The target was a DUF192 domain-containing protein from Variovorax. Its binding site combined strands and loops near the N-terminus with a C-terminal strand and the arginine-bearing tail that follows it.

The target had the sequence: MTSLRIDALPSVDLDCNGRRLGVALYLAETFGARLRGLLGQPPLPHGVGLGIQPCSSVHGAGMRFALEVWFLDRSGLVLGIRALAPWRVIVHRGARSVIEWAPGEAQRLGVAVGDRLLQLPRRSAA

The starting binder was an antibody Fv with the sequences: VH: EVQLVESGGGLVQPGGSLRLSCAASGFTFDDYLMHWVRQAPGKGLEWVAYIRVEYGYTYYADSVKGRFTISADTSKNTAYLQMNSLRAEDTAVYYCARQETGWSITDQGIDYWGQGTLVTVSS VL: DIQMTQSPSSLSASVGDRVTITCRASQSIHNYLAWYQQKPGKAPKLLIYSASKLQSGVPSRFSGSRSGTDFTLTISSLQPEDFATYYCQQQGYLPFTFGQGTKVEIK

In silico complex, binder last:
Amino acid sequence: MTSLRIDALPSVDLDCNGRRLGVALYLAETFGARLRGLLGQPPLPHGVGLGIQPCSSVHGAGMRFALEVWFLDRSGLVLGIRALAPWRVIVHRGARSVIEWAPGEAQRLGVAVGDRLLQLPRRSAA
Amino acid sequence: EVQLVESGGGLVQPGGSLRLSCAASGFTFDDYLMHWVRQAPGKGLEWVAYIRVEYGYTYYADSVKGRFTISADTSKNTAYLQMNSLRAEDTAVYYCARQETGWSITDQGIDYWGQGTLVTVSS
Amino acid sequence: DIQMTQSPSSLSASVGDRVTITCRASQSIHNYLAWYQQKPGKAPKLLIYSASKLQSGVPSRFSGSRSGTDFTLTISSLQPEDFATYYCQQQGYLPFTFGQGTKVEIK
Repeated sequence: MTSLRIDALPSVDLDCNGRRLGVALYLAETFGARLRGLLGQPPLPHGVGLGIQPCSSVHGAGMRFALEVWFLDRSGLVLGIRALAPWRVIVHRGARSVIEWAPGEAQRLGVAVGDRLLQLPRRSAA
Repeated sequence: EVQLVESGGGLVQPGGSLRLSCAASGFTFDDYLMHWVRQAPGKGLEWVAYIRVEYGYTYYADSVKGRFTISADTSKNTAYLQMNSLRAEDTAVYYCARQETGWSITDQGIDYWGQGTLVTVSS
Repeated sequence: DIQMTQSPSSLSASVGDRVTITCRASQSIHNYLAWYQQKPGKAPKLLIYSASKLQSGVPSRFSGSRSGTDFTLTISSLQPEDFATYYCQQQGYLPFTFGQGTKVEIK
């Protein structure tokens, strides 16, 4: 098994400054899930993210597509929103977690640096 | 010092209504989830509802959905539970309790509980 | 809804004993589980959150652990003040559900 099954991860929605975003954020909290990231996965569709915690840096090694990365502090404050190209590394000091998205997702969702995100619980699978 | 003081419990007939209050002090009310949890006499704990105070997001247990409304008034640092169409099975001690918000709502536990207010639904 | 099955429903133990209480979730909740202690006539008190993190002010004899969907509260050396009812609660999915409780009685 060389790739992470995203749909087997727990998922939450997000609030941004009191506005529900209507997304599926999958949470990579085990060591194996954090290590594997998006390796071997197709590009994320819009509205689908991968959250990694703890995390302050991400790399694109082995990736064949670009990502958008949101860097968060422990309270969910968006510290930075940056593109990650294949074979690049980005770091944000002070970040405690990241969310990986398709490129352009912050503009689609109306999310900016300085916004505060909160995870919204979902009901168990129907 | 953190305080949560419930009030508004009492005896009510089936089909009746009550409003419970939870007056909060000693912490930044807007930074918290406020929960209602109930316990029928001699029974276990049952989660009822919560509100994310700052933004007003509310969630309910299925057993009370459509009959109970949780709300908060940040100017009074008070959470409320409006209970309508009360049934005998709603008889319980009702606790309000707080949970600090963070990036994930599960980063902290429900760390402070009021002493509860008794609601009795009986003919 | 996620069912939390707590066992045993009650137990008797002596001061100094190691006590173990378990909760099983009906599906994965990851580490989103809390443990509470409740004494008669009193409000619940948080002991453990996020499956294994000790709440401030709680004695270190209390600990929590997870194996898959099985969660364990351990009291390493039972004290007289530890007789109470213990509840687990999952906070991974709505509605947030409690186990049925475990009453710990001192012999």

Binder residues carry the prefix H: or L: for the heavy or light chain, and unprefixed residues belong to the target. Numbering is sequential along each chain. All structures and binding outcomes described here were predicted, and none was measured.

In the starting model, H:Trp103 of CDR-H3 lay among Leu14, Leu72, Leu117 and Leu118, hydrogen-bonded to Gln53 and paired its backbone with that of Gln119. CDR-H2 covered Asp15 to Arg20, CDR-L3 followed the tail from Pro121 to Ser124, and CDR-L1 met Pro10 and Glu29. Each variant was built from and compared with the best design so far, termed the baseline.

The H:p.Ser104Pro variant was set against the baseline, and its predicted binding was far inferior. H:Ser104 had only grazed Gln119, and the variant could not be placed on the target with confidence. Proline restricts the backbone and removes an amide hydrogen, so it may have distorted the loop that presents the neighbouring H:Trp103.

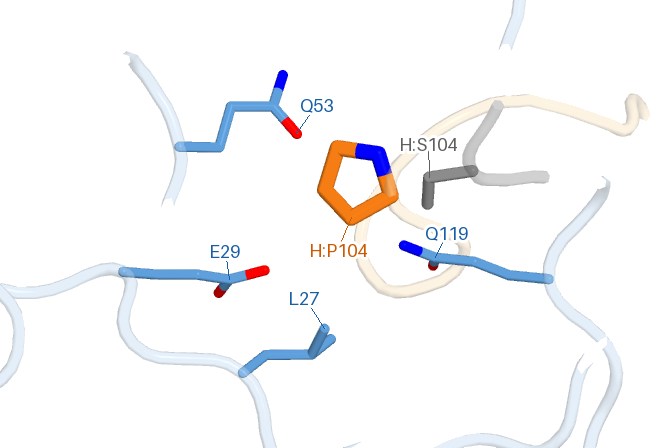
The H:p.Ser104Pro edit, with the old side chain in gray, the new one in orange and target residues Leu27, Glu29, Gln53 and Gln119 in blue. In every panel, a dashed line is a polar contact in that particular model; some don't hold up in repeat predictions, and the text doesn't count them.

Following H:p.Tyr50Arg, modelled binding was reduced. This CDR-H2 tyrosine had made only marginal contact with Pro121, and no reliable complex emerged with arginine. The contacts did not explain the loss, although a long cationic side chain may have been poorly accommodated near H:Arg52.

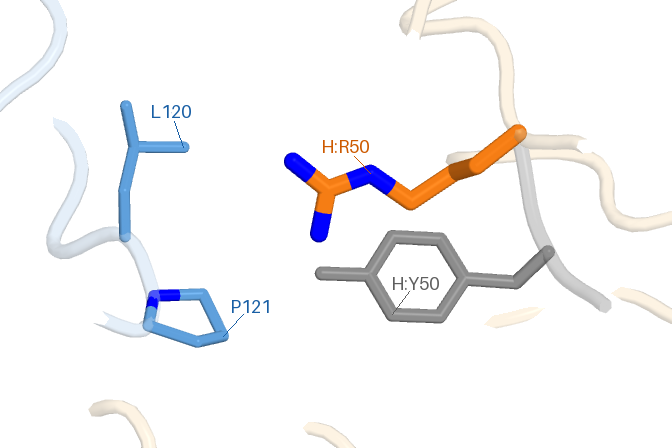
The H:p.Tyr50Arg edit beside target residues Leu120 and Pro121.

Against the target, H:p.Gly102Tyr + L:p.Gly92Leu + L:p.Tyr93Asp made for a worse predicted binder. The glycines, in CDR-H3 and CDR-L3, had lightly touched Leu118 and Arg122 respectively, while L:Tyr93 had rested on Ser124. The new arrangement was uncertain. Crowding at either glycine or loss of the aromatic ring could have been responsible.

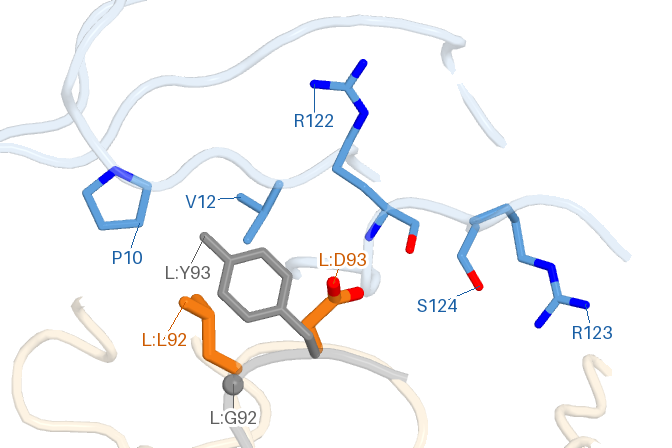
The L:p.Gly92Leu + L:p.Tyr93Asp edits with target residues Pro10, Val12 and Arg122 to Ser124.

The H:p.Tyr55Phe + H:p.Tyr57Glu + L:p.Leu94Ala variant was predicted to associate far less readily than the baseline. H:Tyr55 had lain against Asn17 and Gly18, and L:Leu94 against Pro121 and Arg123. H:Tyr57 had contacted Asp15, Arg20 and Leu120, with hydrogen bonds to Asp15 and the backbone of Gly18 and Arg20. Glutamate plausibly broke this network and repelled Asp15, but there was no dependable structure, and the edits were not separated.

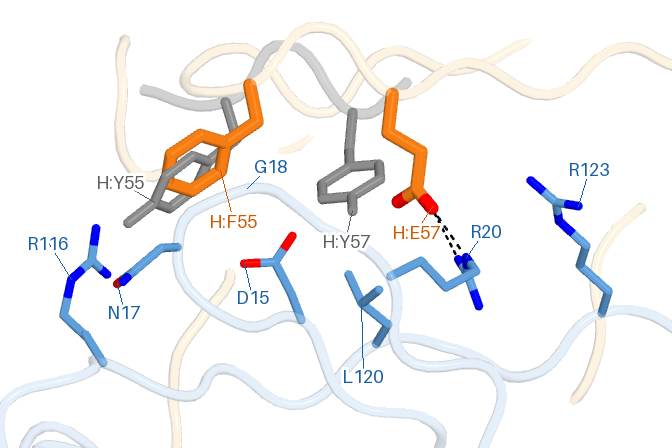
The H:p.Tyr55Phe + H:p.Tyr57Glu edits with target residues Asp15, Asn17, Gly18, Arg20 and Leu120.

With H:p.Tyr55Trp + H:p.Tyr57Val + L:p.Tyr93Ile in place, computed binding fell sharply. The edits replaced both tyrosines over the Asp15 to Arg20 segment and the one on Ser124, and left the binding geometry unresolved. Valine has neither the reach nor the hydroxyl of H:Tyr57, which suggested one cause without excluding the other edits.

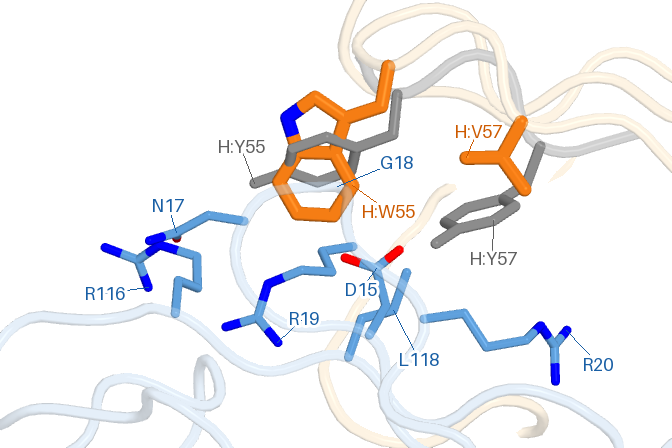
The H:p.Tyr55Trp + H:p.Tyr57Val edits with target residues Asp15, Asn17 to Arg20 and Leu118.

When H:p.Tyr55Thr alone was set against the baseline, its predicted binding was far inferior. No trustworthy pose was obtained. A flat ring can lie closely on the backbone exposed at a glycine, and threonine was probably too short to cover Asn17 and Gly18 as tyrosine had.

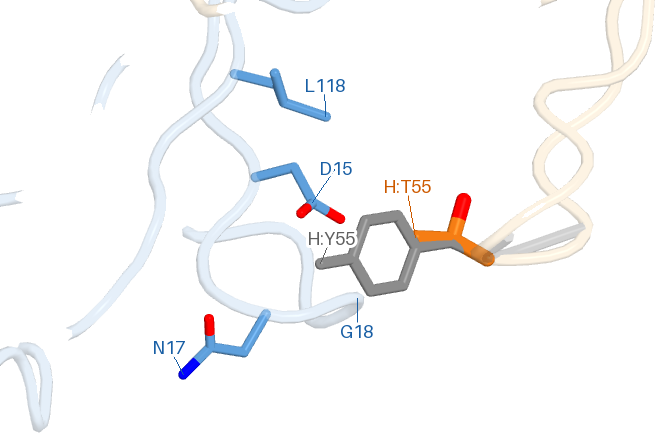
The H:p.Tyr55Thr variant laid onto the earlier design's pose, with target residues Asp15, Asn17, Gly18 and Leu118.

Following L:p.Tyr93Asn, modelled binding was greatly reduced. The tyrosine's contact with Ser124 seemed too modest to explain so large an effect, and the contacts of asparagine could not be established. The ring may also have helped to hold CDR-L3 in shape against the tail.

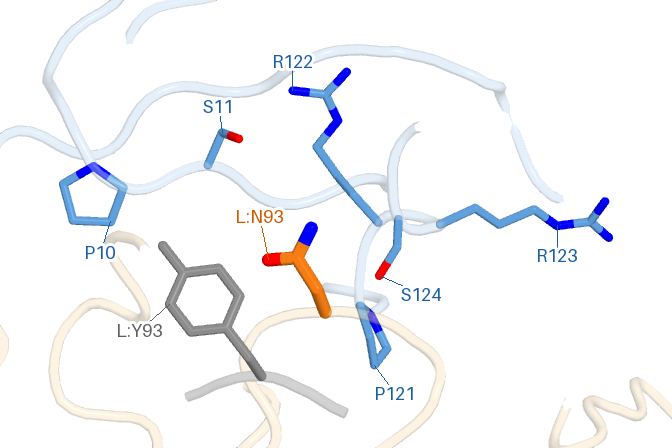
The L:p.Tyr93Asn edit with target residues Pro10, Ser11 and Pro121 to Ser124.

Against the target, L:p.Leu94Tyr made for a better predicted binder, and this variant became the baseline. Tyrosine kept the leucine's contacts with Pro121 and Arg123 and its backbone hydrogen bond with Arg122, while adding packing against Arg122 and a backbone bond with Ser124. Elsewhere, H:Tyr59 settled on Pro121, H:Ile105 gained a backbone hydrogen bond to Gln119, and H:Lys65 no longer sat near the like-charged Arg123. Aromatic rings pair well with proline and arginine, so the gain probably reflected a closer fit along the tail.

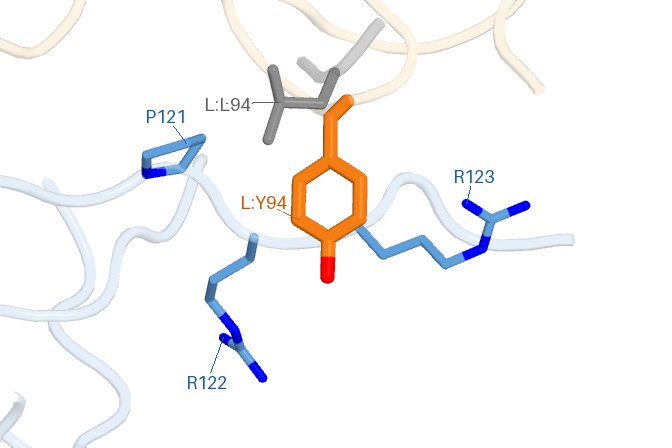
The L:p.Leu94Tyr edit with target residues Pro121, Arg122 and Arg123.

The H:p.Tyr59Leu variant was expected to associate about as readily as the baseline, and was not kept. In CDR-H2, the tyrosine had hydrogen-bonded to Arg20 and rested on Pro121, whereas leucine scarcely reached Pro121. Contacts of H:Tyr55 with Asp15 and of L:His30 with Glu29 also disappeared. New packing of H:Tyr50 on Pro121 and L:Tyr32 on Pro10 may have offset these losses.

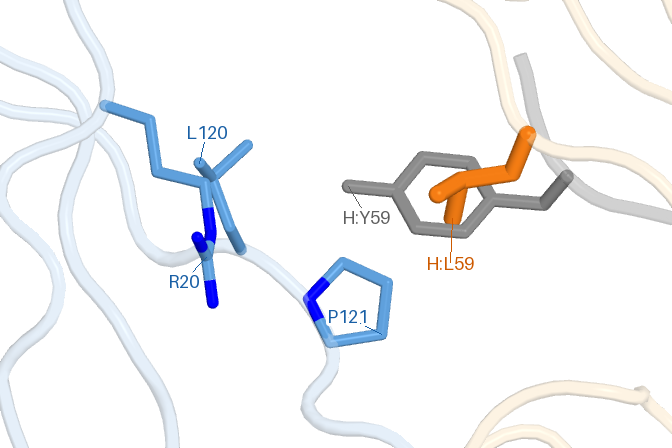
The H:p.Tyr59Leu edit with target residues Arg20, Leu120 and Pro121.

With H:p.Tyr57Glu + H:p.Tyr59Pro + L:p.Phe96Lys in place, predicted binding fell steeply. The edits removed the H:Tyr57 side chain from Asp15 and Arg20, along with the rings that H:Tyr59 and L:Phe96 had set against Pro121. No credible complex resulted. An acid near Asp15, a proline constraining CDR-H2 and a charge in a nonpolar contact were all plausible liabilities, but none was isolated.

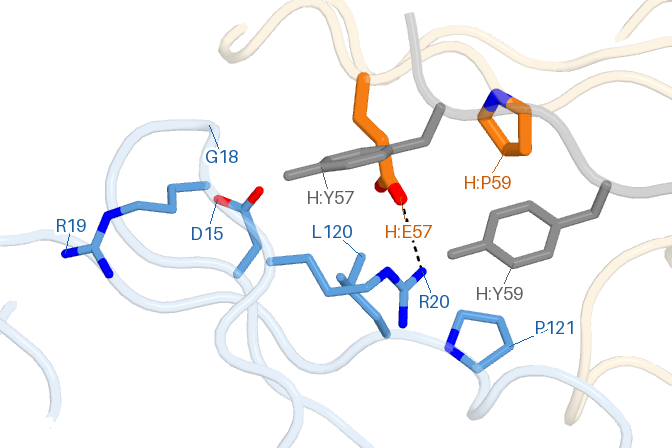
The H:p.Tyr57Glu + H:p.Tyr59Pro edits with target residues Asp15, Gly18 to Arg20, Leu120 and Pro121.

The L:p.Tyr94Arg variant was compared with the baseline, and its computed binding proved far inferior. The tyrosine had lain along Pro121, Arg122 and Arg123, whereas the placement of arginine remained uncertain. The edit probably both sacrificed the ring's packing and brought positive charge to an already cationic tail.

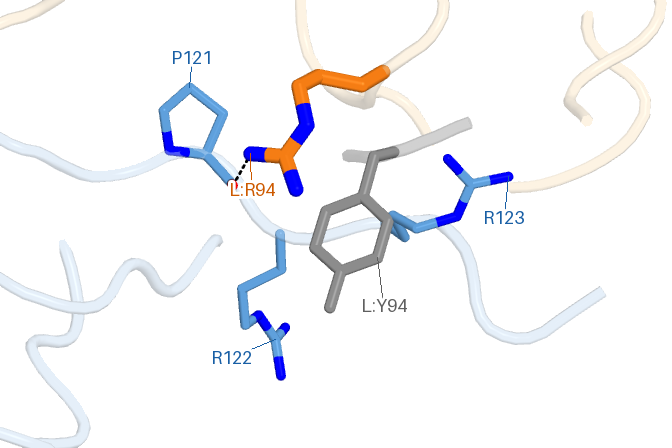
The L:p.Tyr94Arg edit with target residues Pro121, Arg122 and Arg123.

Following L:p.His30Leu, predicted binding was enhanced, and the edit was carried forward. The CDR-L1 histidine had touched Pro10 and Glu29 and hydrogen-bonded to the latter. Leucine gave up that bond but kept both neighbours and also reached Leu27, suggesting that nonpolar coverage mattered more here. L:Tyr32 gained a hydrogen bond to Gln119, and L:Tyr93 exchanged contact with Arg122 for contact with Pro10. The improvement came despite the loss of H:Ile105 packing on Leu120 and of the backbone bond between L:Tyr94 and Ser124.

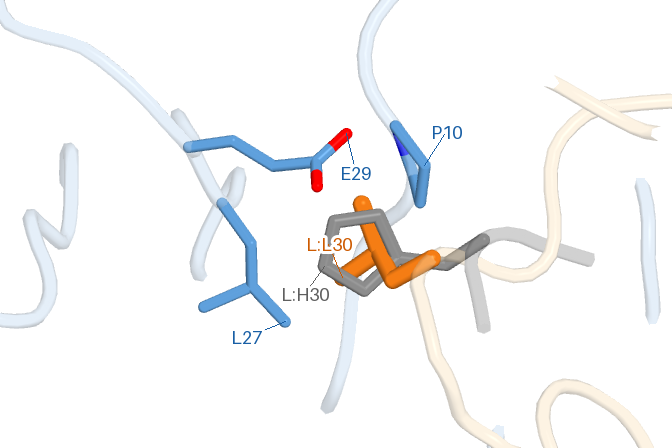
The L:p.His30Leu edit with target residues Pro10, Leu27 and Glu29.

Against the target, H:p.Tyr50Lys + H:p.Arg52Asn + L:p.Tyr32Trp made for a better modelled binder, and all three edits entered the baseline. In CDR-L1, tryptophan traded the tyrosine's hydrogen bond to Gln119 for packing across Pro10, Val12 and Leu27. H:Lys50 only brushed Pro121, on which tyrosine had rested, and H:Asn52 stayed as peripheral to Leu118 as arginine had been. H:Ile105 gained contact with Val12, while H:Tyr57 lost its bond to the Gly18 backbone. Burial of the nonpolar patch by the larger ring was a plausible explanation, but the tryptophan was not tested alone.

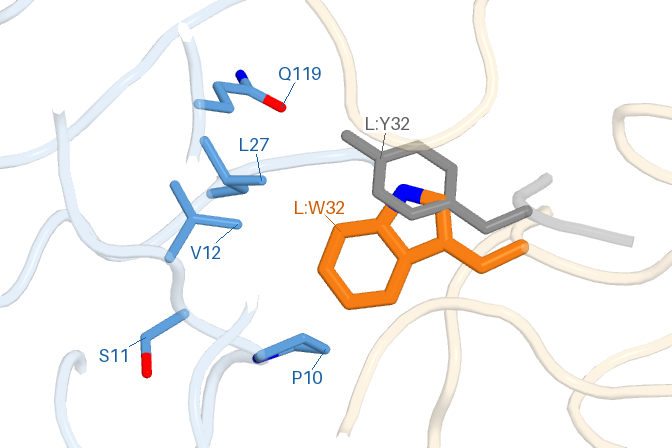
The L:p.Tyr32Trp edit with target residues Pro10, Ser11, Val12, Leu27 and Gln119.

The H:p.Lys50Tyr reversion was predicted to associate about as readily as the baseline, so lysine stayed. Both residues made only slight contact with Pro121, although the reversion restored the bond from H:Tyr57 to the Gly18 backbone. Lysine therefore appeared unnecessary for the preceding gain, which left H:p.Arg52Asn, L:p.Tyr32Trp or both as its likely source. Its tolerance also suggested that the earlier arginine penalty depended on side-chain shape or on surroundings such as H:Arg52, beyond charge alone.

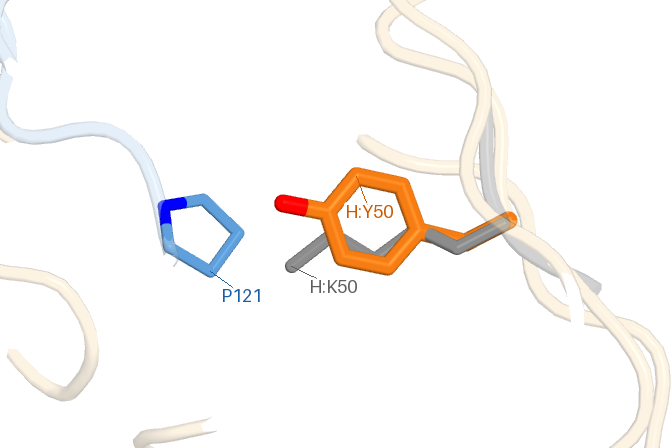
The H:p.Lys50Tyr edit beside target residue Pro121.

The best design overall carried H:p.Tyr50Lys + H:p.Arg52Asn + L:p.His30Leu + L:p.Tyr32Trp + L:p.Leu94Tyr. Its interface was modelled with confidence, and its predicted binding was far better than that of the starting Fv.

Its sequences were: VH: EVQLVESGGGLVQPGGSLRLSCAASGFTFDDYLMHWVRQAPGKGLEWVAKINVEYGYTYYADSVKGRFTISADTSKNTAYLQMNSLRAEDTAVYYCARQETGWSITDQGIDYWGQGTLVTVSS VL: DIQMTQSPSSLSASVGDRVTITCRASQSILNWLAWYQQKPGKAPKLLIYSASKLQSGVPSRFSGSRSGTDFTLTISSLQPEDFATYYCQQQGYYPFTFGQGTKVEIK

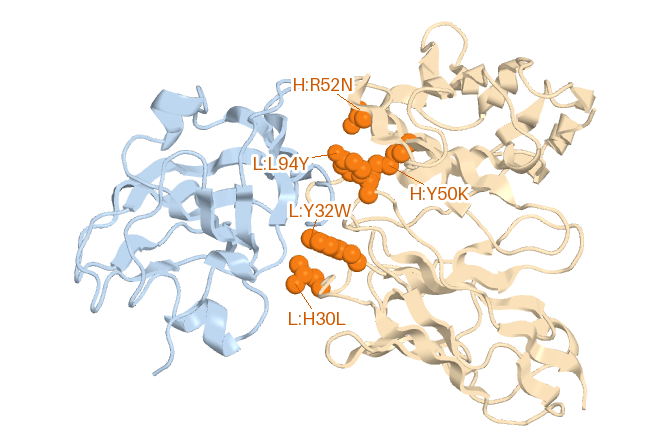
The whole final complex, with the target in pale blue, the binder in pale orange and the side chains that differ from the start as orange spheres.

Taken together, the predictions favoured a largely aromatic interface. H:Trp103, which was never edited, occupied the leucine-rich surface and, with H:Ile105, made backbone hydrogen bonds to Gln119. The Asp15 to Arg20 segment was best served by tyrosines at H:55 and H:57, apparently for a broad ring at the first and a ring with a hydroxyl at the second, although H:57 was only changed alongside other positions. The tail favoured tyrosines at L:93 and L:94, with L:Phe96 against Pro121 and the framework residues H:Asp62 and L:Asp1 forming salt bridges to Arg123. The patch of Pro10, Val12 and Leu27 favoured nonpolar bulk, supplied by leucine at L:30 and probably tryptophan at L:32.

There was more latitude at H:59, which accepted tyrosine or leucine, and at H:50, which accepted tyrosine or lysine once H:Asn52 was present. The predictions argued against proline at H:104, arginine at L:94 or, in the starting background, at H:50, and small polar replacements for the rings at H:55 and L:93.